# Changing a nanobody against a Bradyrhizobium protein

The target is glutamine synthetase and cystathionine beta-lyase binding protein from Bradyrhizobium, possibly one domain of it: MPTYISLINFTQKGAEAIKDGPNRLAAAKERFRAAGAELKAFYLVTGQYDAVSIVEAPNDEVVAKLVMGTAALGFVRTQTCRAFTEDDYKKMAASL

The starting nanobody is: EVQLVESGGGLVQAGGSLRLSCVASGIGASIDDIAWYRQPPGNERDWVATIFGIYTFYADSVKGRFTVSRDNAKNTLYLQMNSLEPEDTATYYCWDFFNDIWGQGTLVTVSS

Here is the predicted structure of the unmutated complex.
Amino acid sequence: MPTYISLINFTQKGAEAIKDGPNRLAAAKERFRAAGAELKAFYLVTGQYDAVSIVEAPNDEVVAKLVMGTAALGFVRTQTCRAFTEDDYKKMAASL
Amino acid sequence: EVQLVESGGGLVQAGGSLRLSCVASGIGASIDDIAWYRQPPGNERDWVATIFGIYTFYADSVKGRFTVSRDNAKNTLYLQMNSLEPEDTATYYCWDFFNDIWGQGTLVTVSS
């Protein structure tokens, strides 16, 4: 199942309600599971982003809709990219 | 205000069938992204099936026995449950997971 990396920033609304963040994360995990996806990891980070998550999902359309629906709740904005495993990277490099 | 109302639960013998309904009402109500969950007696709520746009997803325990469908004119999602087993006994809920709205649930009891 394809892997995606999301770079996450809290919106103003998300920052004001930061104490509810763990509950929102639990709800997000359940939304992802219901859509045939899985939130594999979540890290609160420092720097230009507030969090990073790793998602596995069936395809780009499912991920895009999950990202849009999550953004519509108004607590986060994300940049999401398709990721390739280390093994995929090695295969791609060997075939150049 | 969006509301979800489940119906169609009841008592059925093992091997039987039921069709549950989930009716969405209120301004902005839709059935495009709805999940069915069930809560067996004394247990945690567990995922059953989802309609997600054009996609449908099923838990392994119900694949081939349960089917989701929708009637857009009635703003209603259906769960067709066939070949019911006693372990399917639960209160069934629908969940609009982007709006975080749950229905009240409908009880399904499967007797052996």

Numbering runs sequentially along each chain, without an antibody scheme. The largely helical target site includes E30, R31, R33, A34 and A35, a second stretch from E61 to L73, and loop residues G36, P58 and N59. The nanobody meets it with all three CDR loops and framework residues Y37, D46 and W47. All structures and binding changes here are computed, not measured.

## Y55→F + F97→V

Is this variant a gain, a loss or neutral for binding?

Prediction: A large loss. In CDR2, Y55 hydrogen-bonds to target E61, which phenylalanine's ring cannot do. In CDR3, valine offers less surface than F97 lays against target R31 and A34. The variant cannot be placed reliably, so its new contacts are unknown.

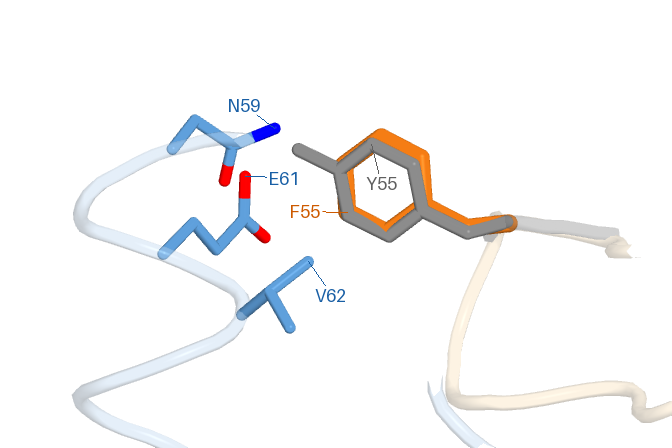
Y55→F overlaid on the earlier pose near target N59, E61 and V62, with the old side chain gray, the new orange and target residues blue. Dashes in these pictures mark polar contacts in a single prediction; the discussion ignores those that don't recur across predictions.

## D33→L + F57→K

Is this variant better, worse or the same as the best design so far?

Prediction: Much worse, with no dependable pose. Leucine cannot keep CDR1 D33's salt bridge to target K65. Lysine brings charge where CDR2's F57 covers target A35, G36 and P58, a patch with no charged partner to offer.

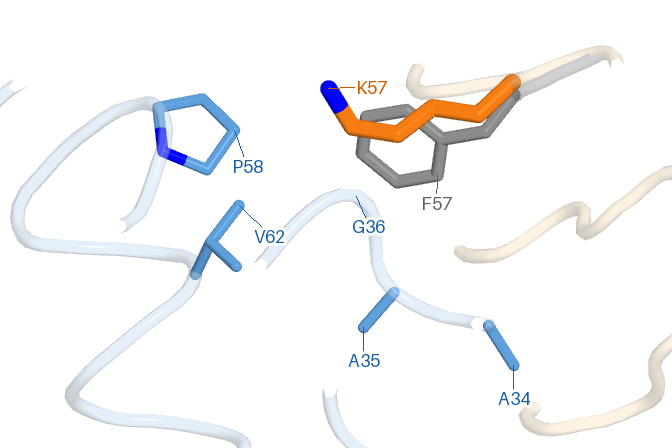
F57→K overlaid on the earlier pose near target A35, G36 and P58.

## F52→D + Y55→R

Are these changes beneficial, detrimental or neutral?

Prediction: Strongly detrimental. CDR2's F52 nestles among target A35, V62, K65 and L66, largely nonpolar surroundings where burying aspartate is probably costly. Arginine at 55 could in principle pair with target E61, but no trustworthy complex emerges.

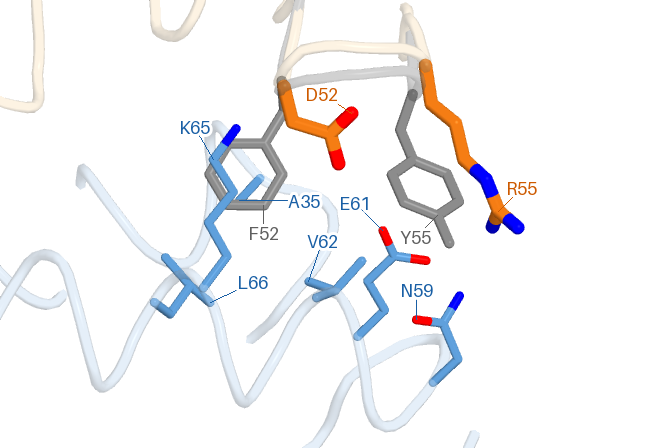
F52→D + Y55→R overlaid on the earlier pose near target E61, V62, K65 and L66.

## D33→T + G53→P

What is the verdict on this pair?

Prediction: Very detrimental, and the binding mode is unresolved. Threonine lacks the charge that pairs with target K65. The binder's G53 only grazes that lysine, but proline restricts the backbone and may distort CDR2.

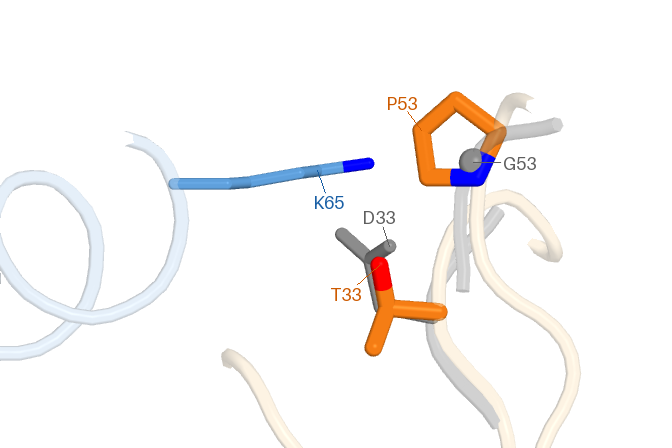
D33→T + G53→P overlaid on the earlier pose near target K65.

## D33→Y + F98→D

Do these changes impair binding?

Prediction: Yes, severely, leaving no credible pose. Tyrosine gives up the salt bridge to target K65. CDR3's F98 rests against target R31, L66 and G69, and aspartate, though opposite in charge to the arginine, cannot supply that broad nonpolar face.

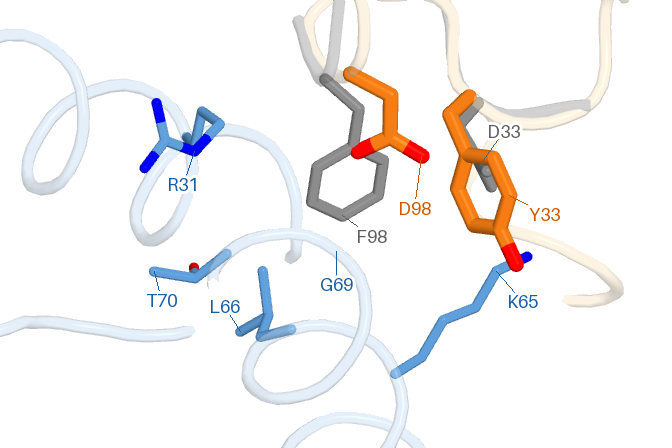
D33→Y + F98→D overlaid on the earlier pose near target R31, K65, L66 and G69.

## T50→I + F98→H

Does this variant count as a gain, a loss or neutral?

Prediction: A heavy loss, with placement uncertain. CDR2's T50 hydrogen-bonds to the backbone of target A34, and isoleucine has no hydroxyl to do so. Histidine keeps a ring at 98, but a smaller, more polar one that may suit target L66 poorly.

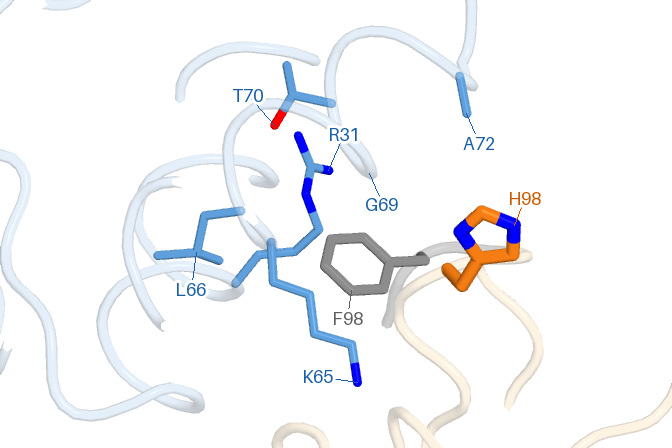
F98→H overlaid on the earlier pose near target R31, L66 and G69.

## A35→R + F52→A

Does this variant bind better, worse or the same?

Prediction: Far worse, without a convincing pose. The binder's A35, in CDR1, just brushes target A34, and arginine may be too large there. Alanine at 52 removes the ring that fills the space beside target V62 and L66.

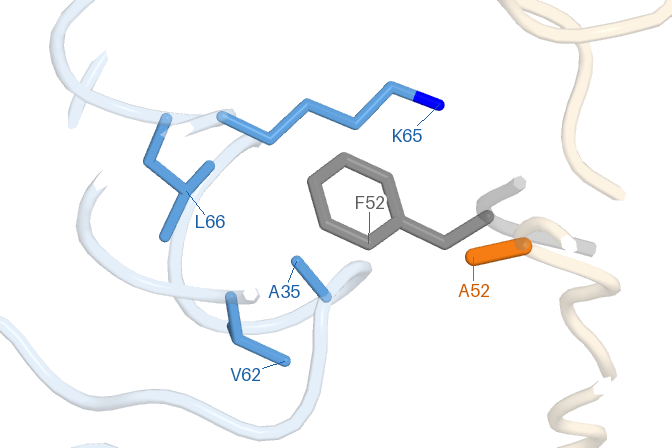
F52→A overlaid on the earlier pose near target A35, V62, K65 and L66.

## F97→S + F98→Y

Which label fits: beneficial, detrimental or neutral?

Prediction: Highly detrimental. Serine strips away most of the side chain meeting target R31 and A34, while tyrosine adds a hydroxyl to the ring beside target L66 and G69. Both make CDR3 more polar, but with no settled complex the cause stays open.

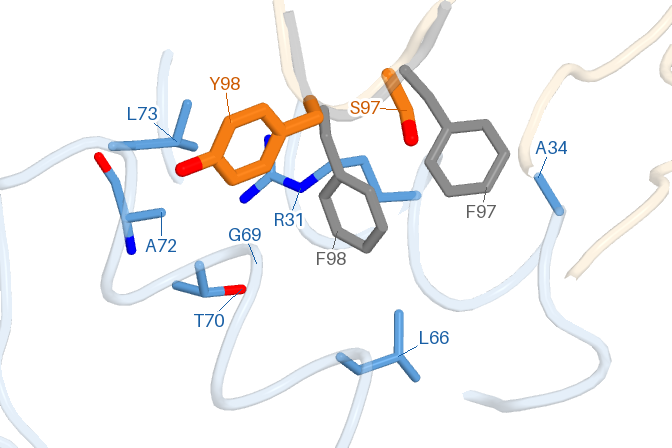
F97→S + F98→Y overlaid on the earlier pose near target R31, A34, L66 and G69.

## T50→L + Y55→R

What is the verdict here?

Prediction: Sharply detrimental, with no reliable fit. Leucine cannot hydrogen-bond to the backbone of target A34, and arginine replaces the ring lying against target E61 and V62. Either could explain the result.

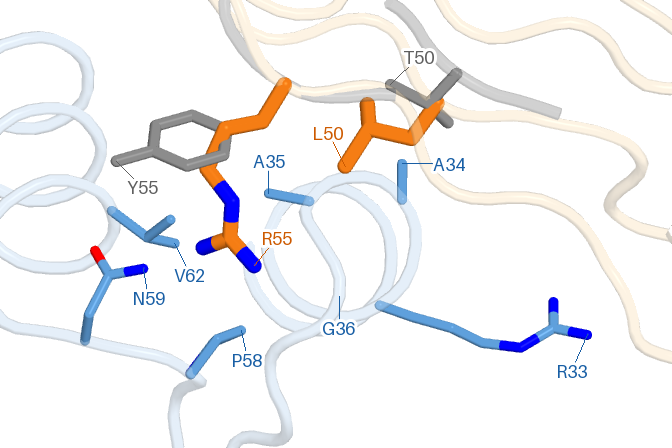
T50→L + Y55→R overlaid on the earlier pose near target A34, N59 and V62.

## F97→L + N99→R

Is binding impaired in this variant?

Prediction: No, it is enhanced. L97 stays against target R31 and adds a backbone hydrogen bond to it. Leucine may let CDR3 settle more favorably while keeping nonpolar contact. Neither asparagine nor arginine at 99 touches the target consistently, though an indirect contribution is possible. Both changes carry forward into the best design so far.

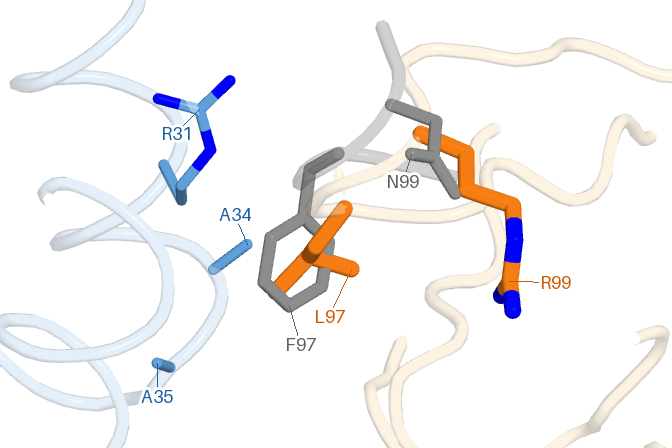
F97→L + N99→R near target R31, A34 and A35.

## D33→Q + F57→N

Is this a gain, a loss or neutral?

Prediction: A large loss. Q33 only skims target K65, where aspartate forms a salt bridge. N57 hardly reaches target G36, giving up the ring's coverage of target A35 and P58. The binder's Y55 also loses contact with target N59. A new hydrogen bond from framework Y37 to target R33 apparently cannot compensate.

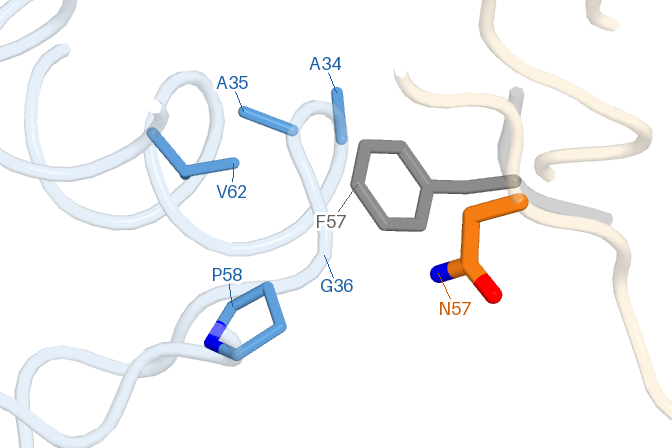
F57→N near target A35, G36 and P58.

## D33→G + F57→S

Is this variant better, worse or no different?

Prediction: Much worse, and its position on the target is unclear. Glycine leaves target K65 without its acidic partner, and serine is too short to cover the patch around target P58. This again suggests that the charge, the ring or both matter.

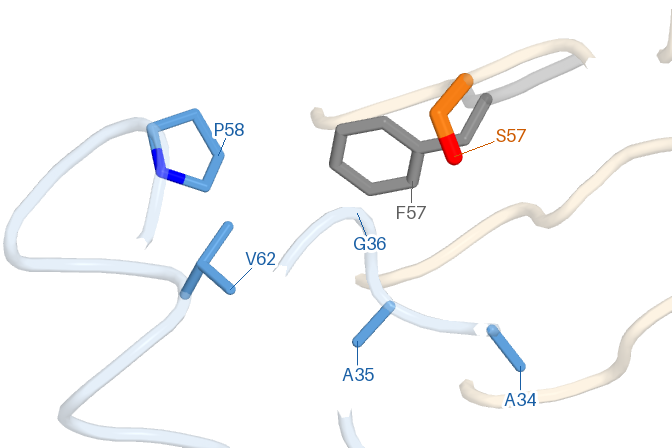
F57→S near target A35, G36 and P58.

## Y55→S + F98→Q

Is this pair beneficial, detrimental or neutral?

Prediction: Detrimental. S55 keeps a hydrogen bond that tyrosine makes to target N59 in the best design so far, but loses target E61 and V62. Q98 trades the ring's contacts for a hydrogen bond to the backbone of target K65, and L97's bond to target R31 disappears. Polar contacts seem a poor replacement for the lost aromatic surface.

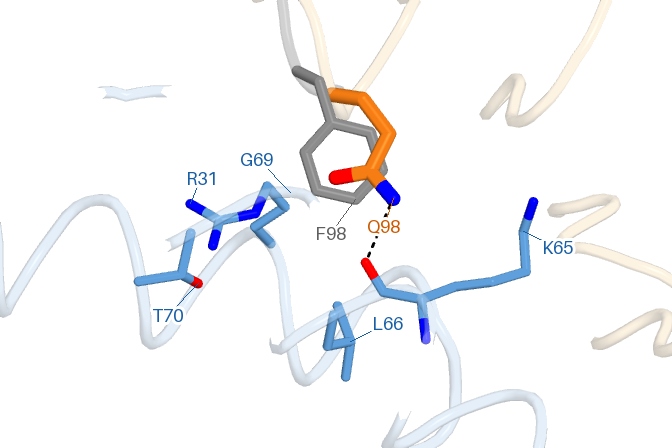
F98→Q near target R31, K65, L66 and G69.

## F52→V + F98→Y

What is the verdict on these changes?

Prediction: Strongly detrimental, with no well-defined pose. Valine is nonpolar but probably too short to span target A35, V62, K65 and L66. Tyrosine again puts a hydroxyl on the ring at 98, though its own effect cannot be separated from its partner's.

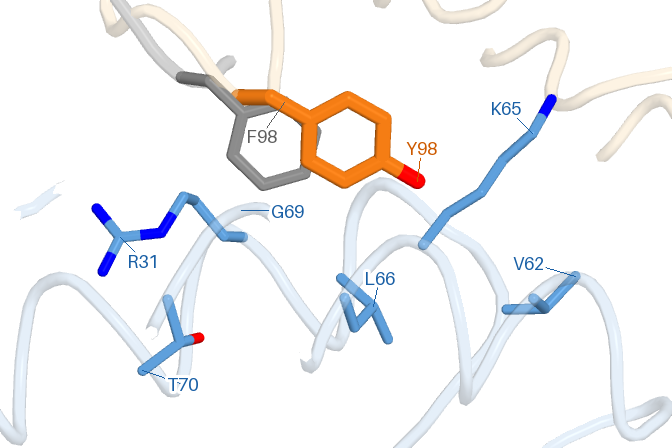
F98→Y near target R31, L66 and G69.

## T50→M + L97→R

Does this pair impair binding?

Prediction: Yes, greatly, and no firm pose results. Methionine replaces the hydroxyl bonded to target A34's backbone with a longer nonpolar chain. Arginine at 97 puts positive charge beside target R31, which may repel it.

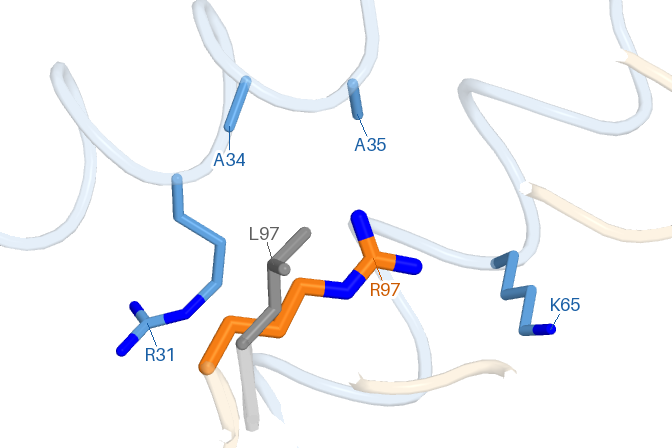
L97→R overlaid on the earlier pose near target R31 and A34.

## T50→L + F98→Q

Should this variant be labelled gain, loss or neutral?

Prediction: A large loss, with the complex unresolved. Leucine forfeits the hydrogen bond to target A34, and glutamine removes the ring against target L66 and G69. F98→Q fares less badly alongside Y55→S, which hints that losing T50 is costly.

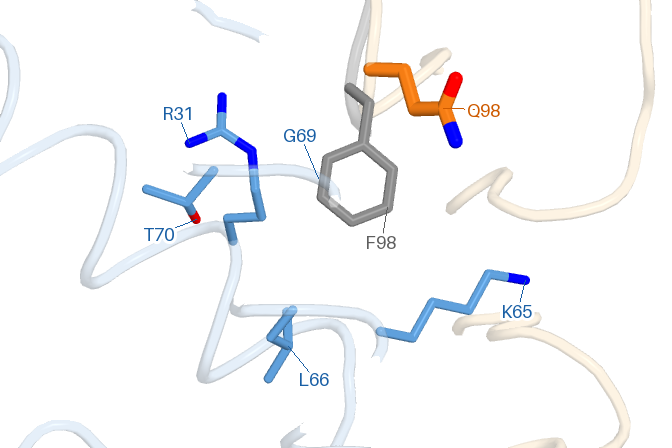
F98→Q overlaid on the earlier pose near target R31, L66 and G69.

## I31→V + I54→T

Is this variant better, worse or the same as the best design so far?

Prediction: Better. The binder's position 31, in CDR1, has no lasting target contact before or after. CDR2's I54 grazes target E61, while T54 makes no consistent contact. The contacts do not explain the gain, though smaller side chains might ease loop shape. Both changes carry forward.

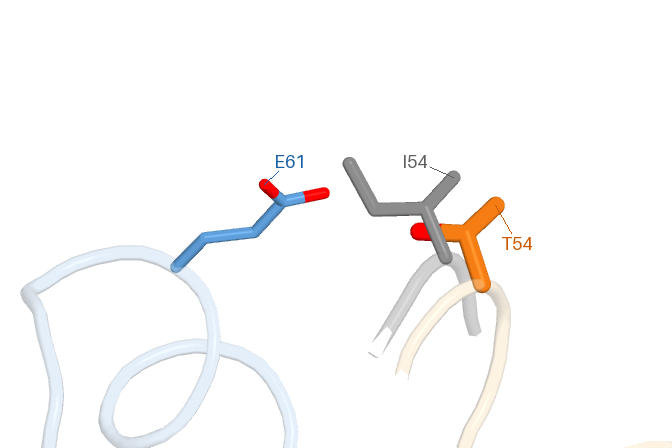
I54→T near target E61.

## F57→V + L97→A

Are these changes beneficial, detrimental or neutral?

Prediction: Very detrimental, without a dependable pose. Both stay nonpolar but shrink, offering less surface to target A35, G36 and P58 from position 57, and to target R31 and A34 from position 97. Size seems to matter as well as polarity.

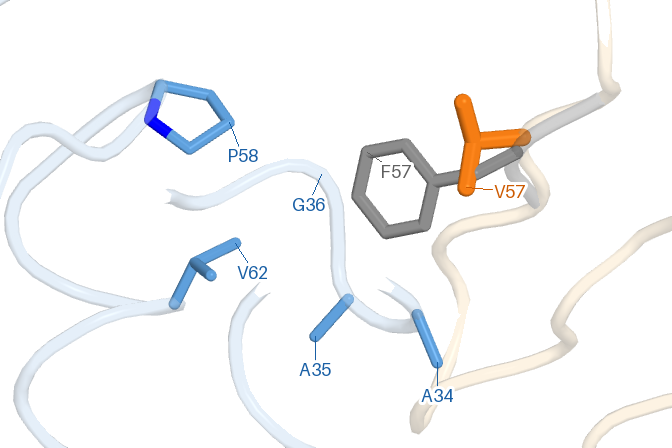
F57→V + L97→A is shown at position 57, overlaid on the earlier pose near target A35, G36 and P58.

## S30→N + F98→W

What is the verdict on this variant?

Prediction: Beneficial. W98 meets the same target residues as phenylalanine, R31, L66 and G69, and its larger ring system plausibly covers them more fully. The binder's position 30, in CDR1, has no regular target contact with either side chain, but the two effects are not separated. Both changes are kept.

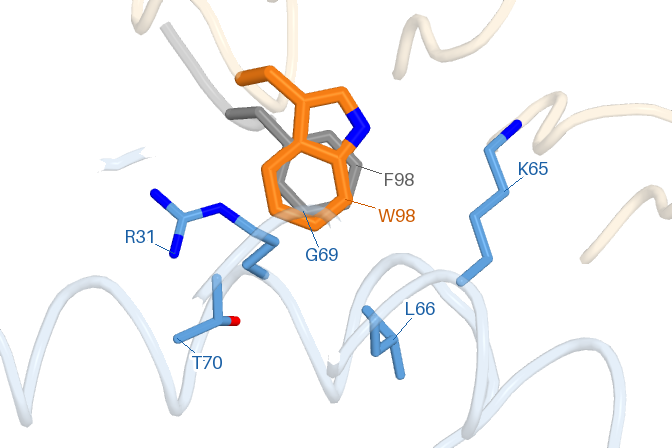
F98→W near target R31, L66 and G69.

## The resulting design

The best design overall carries S30→N + I31→V + I54→T + F97→L + F98→W + N99→R: EVQLVESGGGLVQAGGSLRLSCVASGIGANVDDIAWYRQPPGNERDWVATIFGTYTFYADSVKGRFTVSRDNAKNTLYLQMNSLEPEDTATYYCWDLWRDIWGQGTLVTVSS

It is predicted to bind far better than the start, with moderate confidence in the modelled interface.

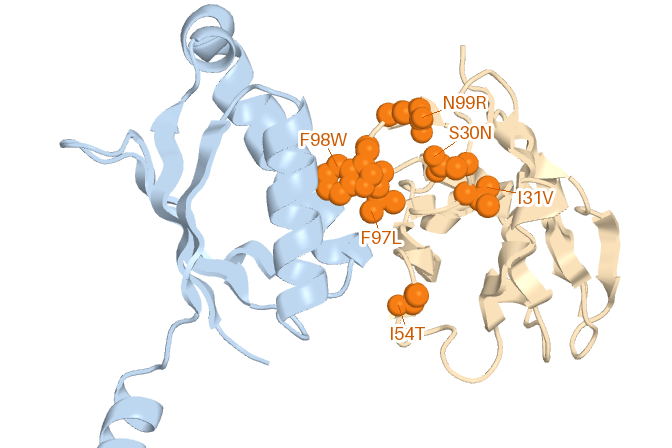
The whole final complex, with the target pale blue, the binder pale orange and side chains that differ from the start as orange spheres.

## What this target wants

Every variant pairs two changes, so preferences at single positions are inferences.

The predictions favor broad nonpolar side chains: binder F52 among target A35, V62, K65 and L66, binder F57 over target A35, G36 and P58, and binder W98 against target R31, L66 and G69. At binder position 97 they favor leucine, which lies against target R31 and A34 and bonds to R31 through its backbone.

They also favor keeping specific polar partners: binder D33 for target K65, T50 for the backbone of target A34, and Y55 for target E61, with its ring against V62. The binder's Y37, D46, W47 and W95 hold the target's E30 to A34 stretch in both the first and final designs, but are never varied.

On these predictions, avoid removing the charge at binder position 33, replacing T50 with a larger nonpolar residue, or shrinking the rings at 52, 55 and 57. Avoid small or charged residues at 97, and smaller or more polar replacements for phenylalanine at 98, where even tyrosine appears only in losing variants.